# Mutating a nanobody against a bacterial MIP18 family-like protein

The target was a bacterial MIP18 family-like domain-containing protein, possibly a single domain of it. Every structure and binding outcome here was predicted by computation, and none was measured.

Target sequence: MTREEVYQAIEKVEHPEIAATLVELGMILDISVQGQTATVAMALPTLGIPEMVQVALSDSLRQPIENLGLKMEVEFFEMTDQAKNNFFQMAQARWKGSI

Starting nanobody (VHH): EVQLVESGGGLVEAGGSLRLSCVASGLLLDIFGMAWFRQVPGQEREFVSHISWFGGSTYYADSVKGRFTISRDNAKNAMYLQMNELKPDDTAVYYCAARGIFGFSVRDEGYYAFWGQGTQVTVSS

Predicted complex (target, then binder):
Amino acid sequence: MTREEVYQAIEKVEHPEIAATLVELGMILDISVQGQTATVAMALPTLGIPEMVQVALSDSLRQPIENLGLKMEVEFFEMTDQAKNNFFQMAQARWKGSI
Amino acid sequence: EVQLVESGGGLVEAGGSLRLSCVASGLLLDIFGMAWFRQVPGQEREFVSHISWFGGSTYYADSVKGRFTISRDNAKNAMYLQMNELKPDDTAVYYCAARGIFGFSVRDEGYYAFWGQGTQVTVSS
Repeated sequence: MTREEVYQAIEKVEHPEIAATLVELGMILDISVQGQTATVAMALPTLGIPEMVQVALSDSLRQPIENLGLKMEVEFFEMTDQAKNNFFQMAQARWKGSI
Repeated sequence: EVQLVESGGGLVEAGGSLRLSCVASGLLLDIFGMAWFRQVPGQEREFVSHISWFGGSTYYADSVKGRFTISRDNAKNAMYLQMNELKPDDTAVYYCAARGIFGFSVRDEGYYAFWGQGTQVTVSS
């Protein structure tokens, strides 16, 4: 499996509260594939992330990646200031409501 | 170094009003969703109200709807809870909490990263 195939598998995953994909929101920084493992680098607008949030974010990508026969790993990073600005502008413009 | 500090609790007669405040330091609230939770000793923490990071969306537990109003003032780095028509059942420690925008239930305390230490509200009959 290539990096591009993993990207195509996750590019349609949407944010539950914003009418946008995680990719459109700038939340997917990089994908690497080594052996049977895909590692996704996720950018987040803040790093104060309880374990429940980390698990839930990982789970949002798990099924499409495992359907490719890969194990998934996720690394979390804080967005740059410009990425945060873009994220919140899009979040406000496309807000669907909290759940 | 992040600190959320609640104030405005106290003793009030049933039917009365209180206004709770939550002020943050070490954290700019304008990128966080904010909530109030409350807890009676020996019971689970209960969701009270939530306000979105931009202030345009508010949510209330059914038990407080129509009586409580959540608001925020990002210029003062603060959030508020106006509590009217207070009942003895509203007696609890009230906590403010902050979370990022990750798309999970606003009612679930497990998704909130930062918490205040609480302020006591006691409603006498």

Residues are numbered sequentially along each chain, not by an antibody scheme. Target residues are labelled as such, and all others belong to the binder.

In the starting model, CDR1 and CDR2 lay against an aromatic patch around target Phe88 and Trp95. CDR3 set Phe102, Phe104 and Tyr111 on a hydrophobic surface around target Val53, while the backbones of Ile101 and Gly103 hydrogen-bonded to target His15 and Glu17, respectively. Each design was made from, and compared with, the incumbent, meaning the best design up to that point.

## 1. Trp53→Ile and Gly110→Asn

Trp53 in CDR2 rested on target Phe88, Ala91 and Gln92, and Gly110 in CDR3 grazed target Pro50 and Met52. Predicted affinity decreased sharply, and the starting design remained the incumbent. No reliable pose emerged. Isoleucine may have covered the target helix less well than an aromatic ring, though the asparagine could also have been responsible.

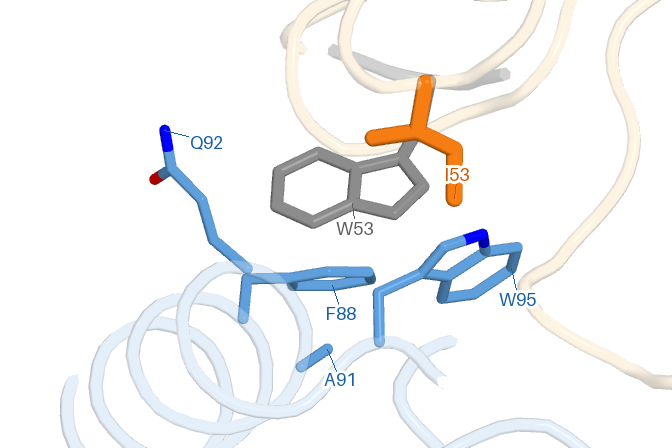
Trp53→Ile beside target Phe88, Ala91, Gln92 and Trp95, with the old side chain gray, the new one orange and target residues blue. Each close-up shows one of several predicted models, with close polar atoms joined by dashes; the text follows the consensus of the predictions, so the two can differ.

## 2. Gly103→Lys and Ser105→Asn

In CDR3, the Gly103 backbone hydrogen-bonded to target Glu17, while Ser105 only brushed target Ile99. The predicted effect was strongly negative, and the pair was dropped. The binder could not be placed with confidence. Although lysine might pair with glutamate, the loop may have needed glycine's small size or backbone freedom here.

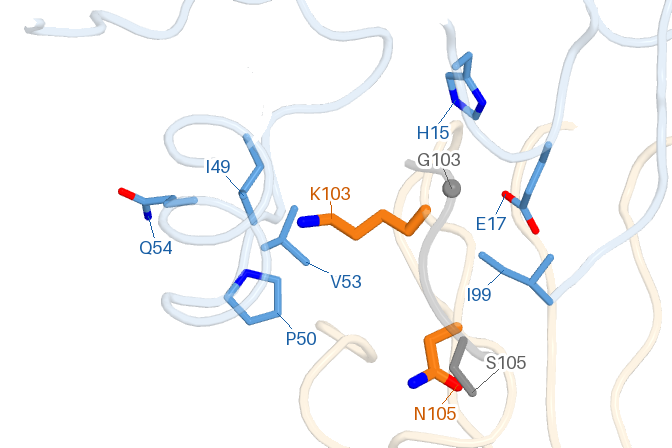
Gly103→Lys and Ser105→Asn, overlaid on the earlier pose near target His15, Glu17 and Ile99.

## 3. Ser57→Ala

Ser57 in CDR2 formed a hydrogen bond with target Trp95. Alanine decreased predicted affinity and was not kept. The pose was uncertain, but because this mutation removes only a hydroxyl, loss of that bond was the simplest explanation.

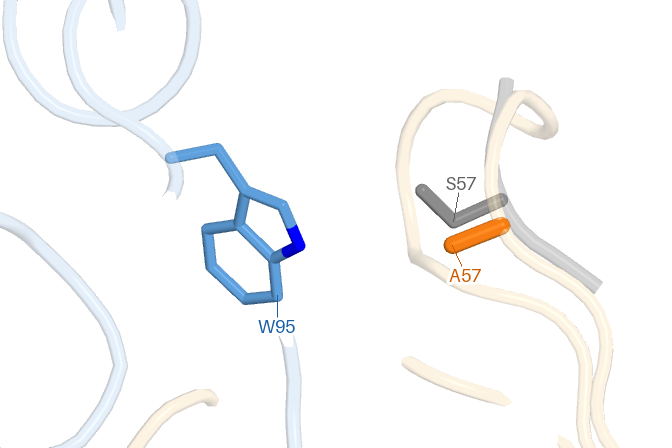
Ser57→Ala next to target Trp95.

## 4. Ser105→Leu

Ser105, with its marginal contact to target Ile99, was now mutated alone. The predicted effect was negative, so serine stayed. There was no dependable pose, and so faint an original contact explained little. A small polar residue may simply have suited the loop better.

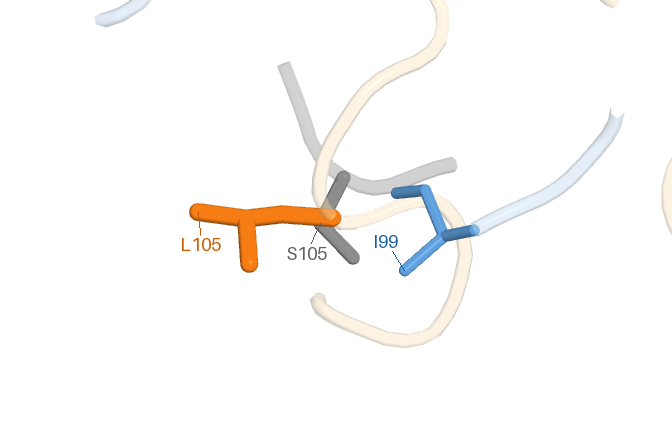
Ser105→Leu next to target Ile99.

## 5. Phe32→Tyr and Trp53→Phe

Phe32 in CDR1 touched target Thr46, and Trp53 covered target Phe88, Ala91 and Gln92. Predicted affinity increased, making this design the incumbent.

Tyr32 still touched target Thr46, while Phe53 kept the tryptophan's partners and added target Trp95. Elsewhere, Arg99 gained a salt bridge to target Glu17, Phe54 reached target Gln92, and Phe102 reached target Leu57. A smaller ring at position 53 may have let the loops settle closer, but neither mutation was tested alone.

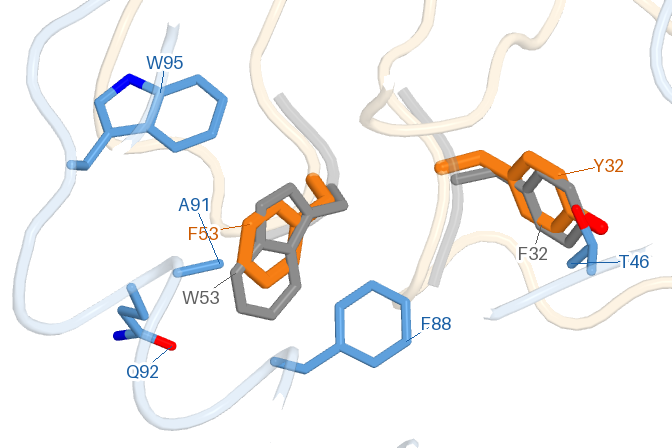
Trp53→Phe and Phe32→Tyr with target Thr46, Phe88, Ala91, Gln92 and Trp95.

## 6. Phe53→His and Phe102→Ile

Phe53 lay against target Phe88, Ala91, Gln92 and Trp95, and Phe102 in CDR3 sat among target Leu44, Pro45, Ile49, Val53 and Leu57. A large decrease in predicted affinity followed, and both phenylalanines were retained. The complex could not be modelled confidently. Histidine is more polar than phenylalanine and isoleucine is smaller, so either hydrophobic patch could have lost packing.

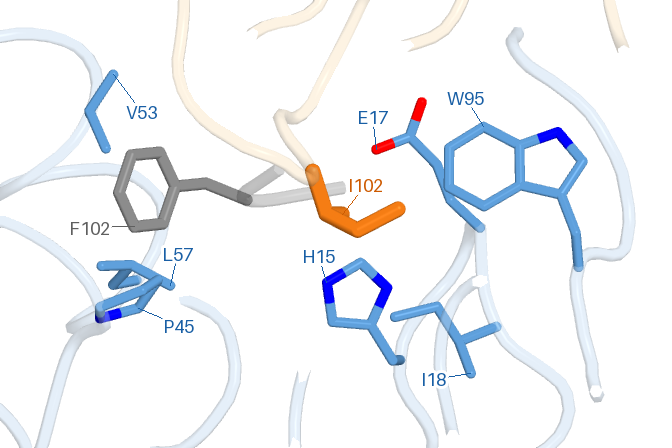
Phe102→Ile, overlaid on the earlier pose near target Pro45, Val53 and Leu57.

## 7. Ser52→Asn

Ser52 in CDR2 leaned on target Trp95. This mutation had a positive predicted effect and was carried forward. Asn52 touched the same tryptophan, while Phe102 lost its contact with target Pro45. The contacts did not explain the gain, although the larger amide may have fitted the indole ring more closely.

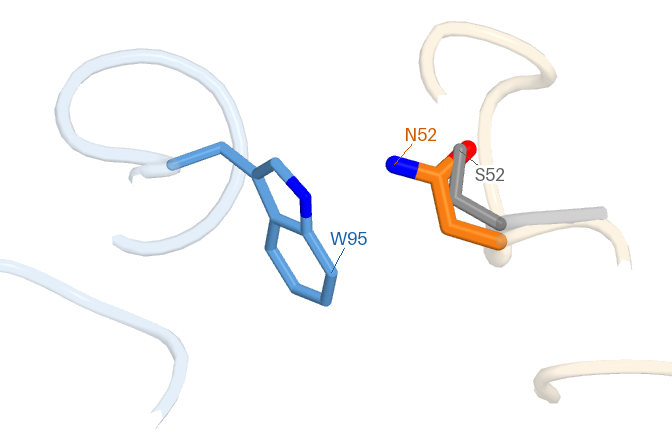
Ser52→Asn beside target Trp95.

## 8. Tyr59→Gly and Gly100→Asn

Tyr59 in CDR2 lay against target Ser98 and hydrogen-bonded to its backbone, while Gly100 in CDR3 scarcely reached target Thr46. Predicted affinity was essentially unchanged, and the incumbent stood.

Gly59 made no stable contact, but Asn100 touched and hydrogen-bonded to target Thr46, which Tyr32 no longer packed against. Ile101 gained target Leu44, Ile49 and Val53, losing target Phe87 and its backbone bond to target His15. The gains and losses plausibly cancelled.

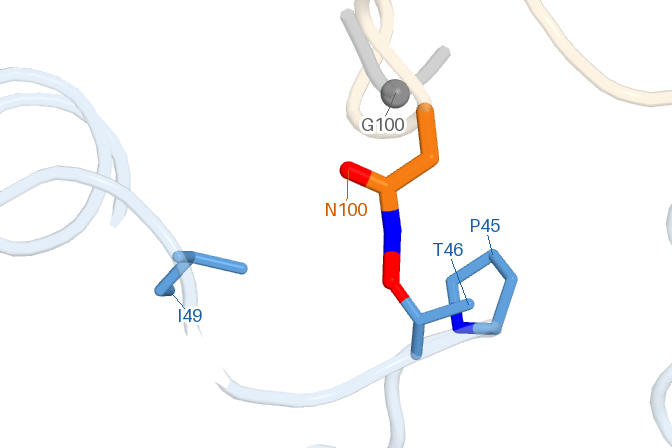
Gly100→Asn with target Pro45, Thr46 and Ile49.

## 9. Asn52→Gly

Asn52 rested against target Trp95. With glycine there, predicted affinity decreased steeply, so asparagine remained. No trustworthy pose was found. Since both serine and asparagine had touched the tryptophan, a side chain here probably supported that contact or restrained CDR2.

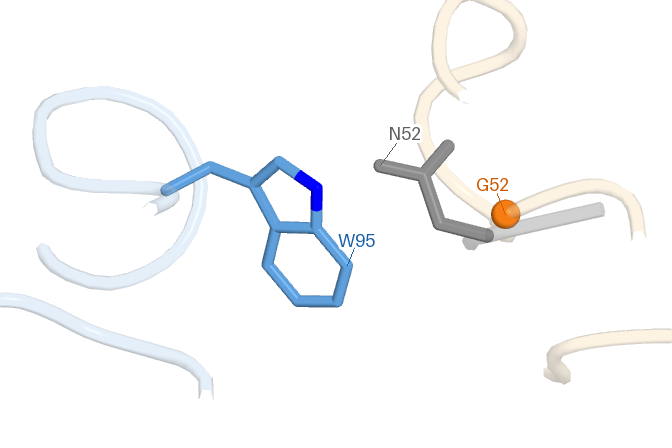
Asn52→Gly beside target Trp95.

## 10. Tyr32→Ile and Phe102→Leu

In the incumbent, Tyr32 touched target Thr46 and hydrogen-bonded to the backbone of target Leu47. Phe102 contacted target Leu44, Ile49, Val53 and Leu57. The pair had a strongly negative predicted effect and was discarded. Its binding pose was unresolved. Isoleucine lacks tyrosine's hydroxyl, and leucine lacks phenylalanine's broad, flat face, so either loss may have mattered.

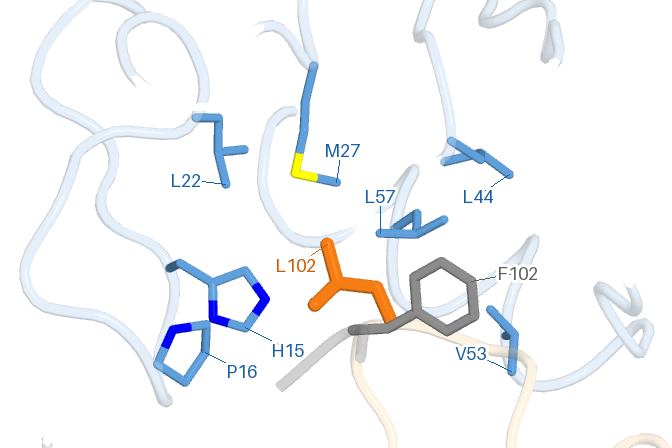
Phe102→Leu, overlaid on the earlier pose near target Leu44, Val53 and Leu57.

## 11. Ile31→Tyr and Asp108→Ile

Ile31 in CDR1 touched target Thr46 and Phe88, and Asp108 in CDR3 lay against target Met52. Together the mutations increased predicted affinity, and both entered the incumbent.

Tyr31 kept only the contact with target Phe88, and Ile108 stayed on target Met52. With no new partners, the gain may have come from better-matched chemistry: a ring against phenylalanine, or a hydrocarbon replacing a charge beside methionine.

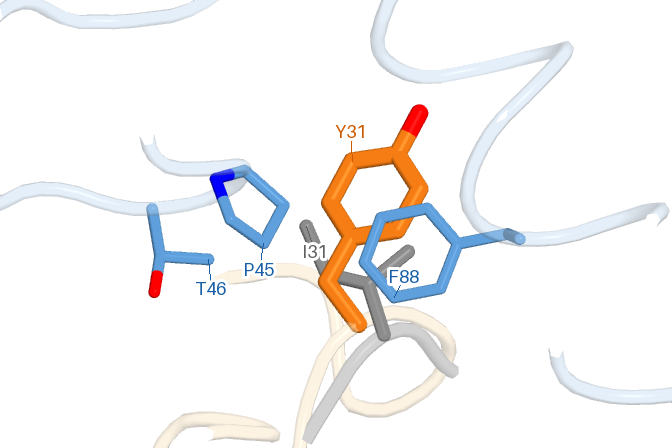
Ile31→Tyr with target Pro45, Thr46 and Phe88.

## 12. Phe53→Trp and Ser105→Gly

Phe53 contacted target Phe88, Ala91, Gln92 and Trp95, while Ser105 skimmed target Ile99. The predicted effect was large and negative, leaving the incumbent in place.

Both new residues kept those partners, but Asn52 lost target Trp95 and Ile101 gained target Phe88. The bulkier ring may have displaced its neighbour, or glycine may have loosened CDR3. This design could not separate the two.

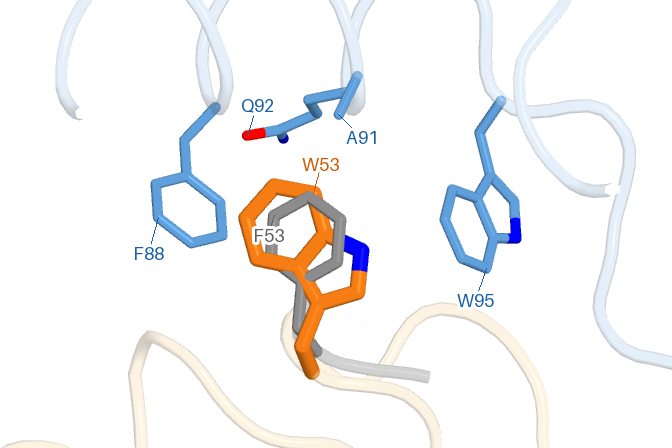
Phe53→Trp against target Phe88, Ala91, Gln92 and Trp95.

## 13. Ser105→Arg and Val106→Glu

Both CDR3 residues lightly touched target Ile99, and Val106 also grazed target Ser98. Predicted affinity decreased greatly, and neither mutation was kept. Glu106 formed a hydrogen bond to target Ser98, whereas Arg105 found no lasting partner. The new bond may not have repaid the cost of placing charged groups near a hydrophobic side chain.

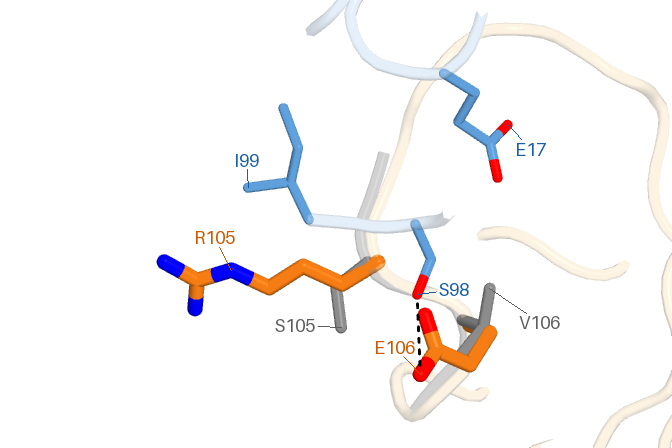
Val106→Glu and Ser105→Arg with target Glu17, Ser98 and Ile99.

## 14. Phe54→Tyr

Phe54 in CDR2 sat against target Gln92 and Trp95. The predicted effect was about neutral, and phenylalanine was retained. Tyr54 made the same contacts, suggesting that the ring did the work and the hydroxyl added little.

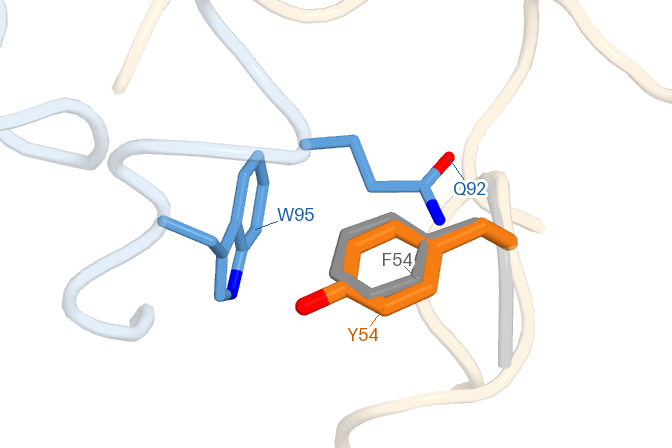
Phe54→Tyr beside target Gln92 and Trp95.

## 15. Ile101→Tyr and Phe102→Val

Ile101 touched target Phe87 and Trp95, with its backbone bonded to target His15. In this incumbent, Phe102 contacted target Val53 and Leu57. Predicted affinity decreased, and the design was set aside.

Tyr101 kept the isoleucine's contacts and added target Glu17, while Val102 touched target Leu44, Val53 and Leu57. However, the Gly103 backbone lost its hydrogen bond to target Glu17. That loss, or the missing ring at position 102, may have outweighed the added contacts.

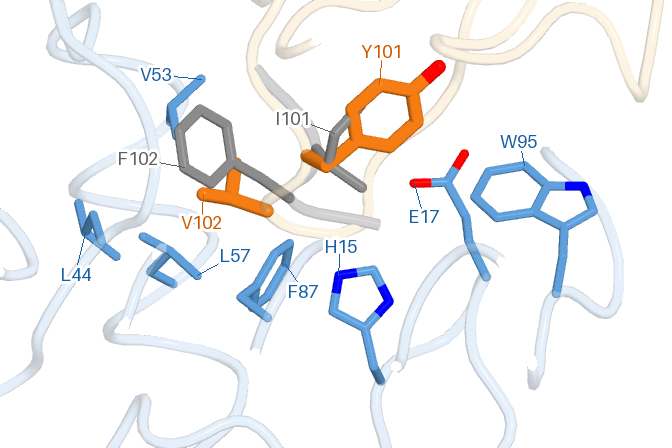
Ile101→Tyr and Phe102→Val among target His15, Glu17, Leu44, Val53, Leu57, Phe87 and Trp95.

## 16. Tyr59→Lys and Val106→Ile

Tyr59 touched target Ser98 and bonded to its backbone, while Val106 made only glancing contact with target Ser98 and Ile99. The predicted effect was positive, and this design became the incumbent.

Lys59 hardly reached target Ser98, but Ile106 packed against it and formed a backbone-to-backbone hydrogen bond with target Ile99. Tyr31 also gained target Thr46, and Phe102 regained target Pro45. The longer side chain at position 106 may have seated CDR3 well enough to offset the lost tyrosine bond, though lysine could also have contributed.

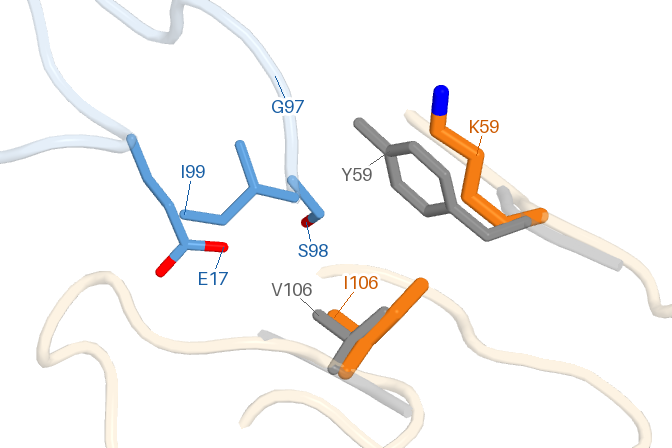
Val106→Ile and Tyr59→Lys with target Glu17, Gly97, Ser98 and Ile99.

## 17. Tyr31→Val and Asn52→Tyr

Tyr31 spanned target Thr46 and Phe88, and Asn52 lay on target Trp95. The mutations sharply decreased predicted affinity and were dropped. No convincing pose was obtained. Valine may have been too short to span its site, or tyrosine too large for a position that had accommodated serine and asparagine.

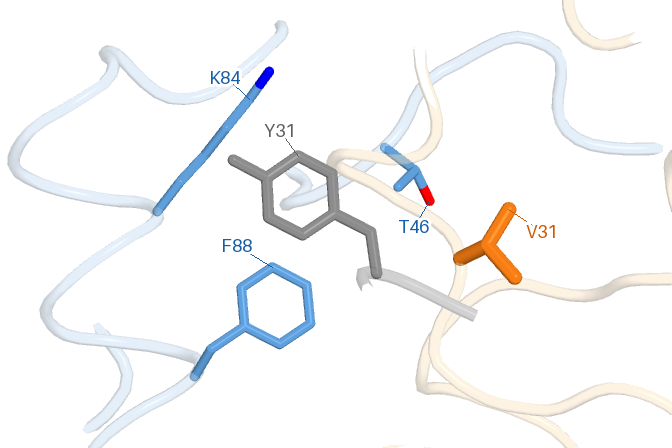
Tyr31→Val, overlaid on the earlier pose near target Thr46, Lys84 and Phe88.

## 18. Phe54→Ile and Ile106→Val

Phe54 touched target Gln92 and Trp95, while Ile106 rested on target Ser98 and shared a backbone hydrogen bond with target Ile99. The predicted effect was negative, so the incumbent held.

Ile54 kept only target Gln92, and Val106 kept the backbone bond but lost the packing on target Ser98. Tyr31 also lost target Thr46. Lys59 settled against target Ser98 and Ile99, and Ile101 against target Phe88, but these additions apparently did not make up for the smaller side chains.

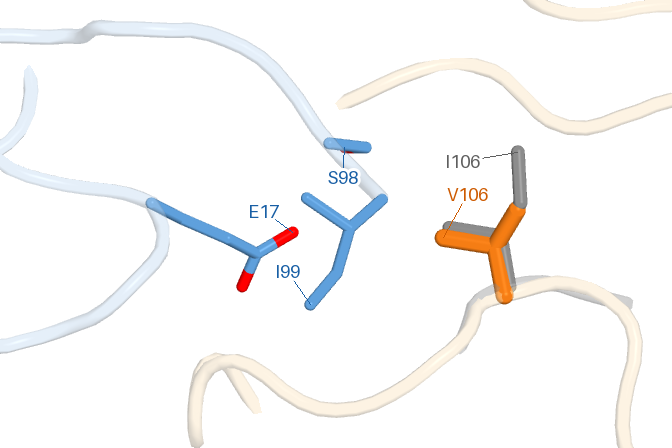
Ile106→Val with target Glu17, Ser98 and Ile99.

## The final design

Design 16 was the best overall, with a confidently modelled interface and a large increase in predicted affinity over the start. It carried Ile31→Tyr, Phe32→Tyr, Ser52→Asn, Trp53→Phe, Tyr59→Lys, Val106→Ile and Asp108→Ile.

Final sequence: EVQLVESGGGLVEAGGSLRLSCVASGLLLDYYGMAWFRQVPGQEREFVSHINFFGGSTKYADSVKGRFTISRDNAKNAMYLQMNELKPDDTAVYYCAARGIFGFSIRIEGYYAFWGQGTQVTVSS

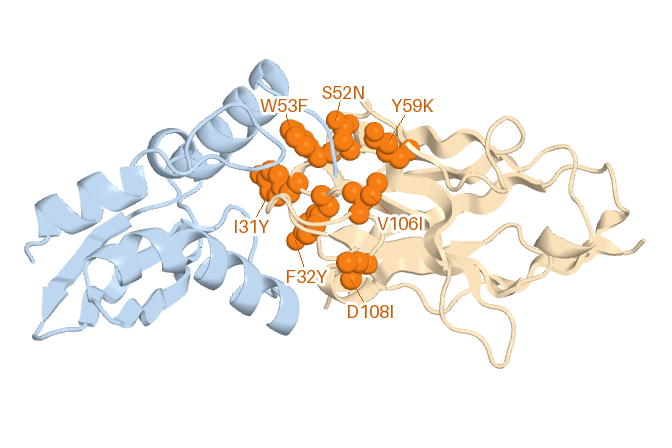
The final complex, with the target pale blue, the binder pale orange and side chains that differ from the start as orange spheres.

## What the predictions favored

Around target Phe88, Gln92 and Trp95, the predictions favored aromatic rings supported by small polar residues: Phe53 and either phenylalanine or tyrosine at 54, alongside Asn52 and the Ser57 hydroxyl. Tyr31 and Tyr32 extended this surface to target Thr46.

On the hydrophobic surface around target Met52, Val53 and Leu57, the best design used Phe102, Phe104 and Tyr111, with nonpolar isoleucine at 108. Polar contacts held the same loop in place: the Ile101 backbone to target His15, Arg99 and the Gly103 backbone to target Glu17, and the Ile106 backbone to target Ile99. The Tyr59 hydrogen bond appeared dispensable when contacts were gained elsewhere.

Single mutations argued against glycine at 52, alanine at 57 and leucine at 105, and every design that replaced Ser105 had lower predicted affinity. Less directly, since these changes came in pairs, the predictions disfavored aliphatic residues at 102, lysine at 103, charges at 105 and 106, and isoleucine, histidine or tryptophan where phenylalanine could sit at 53.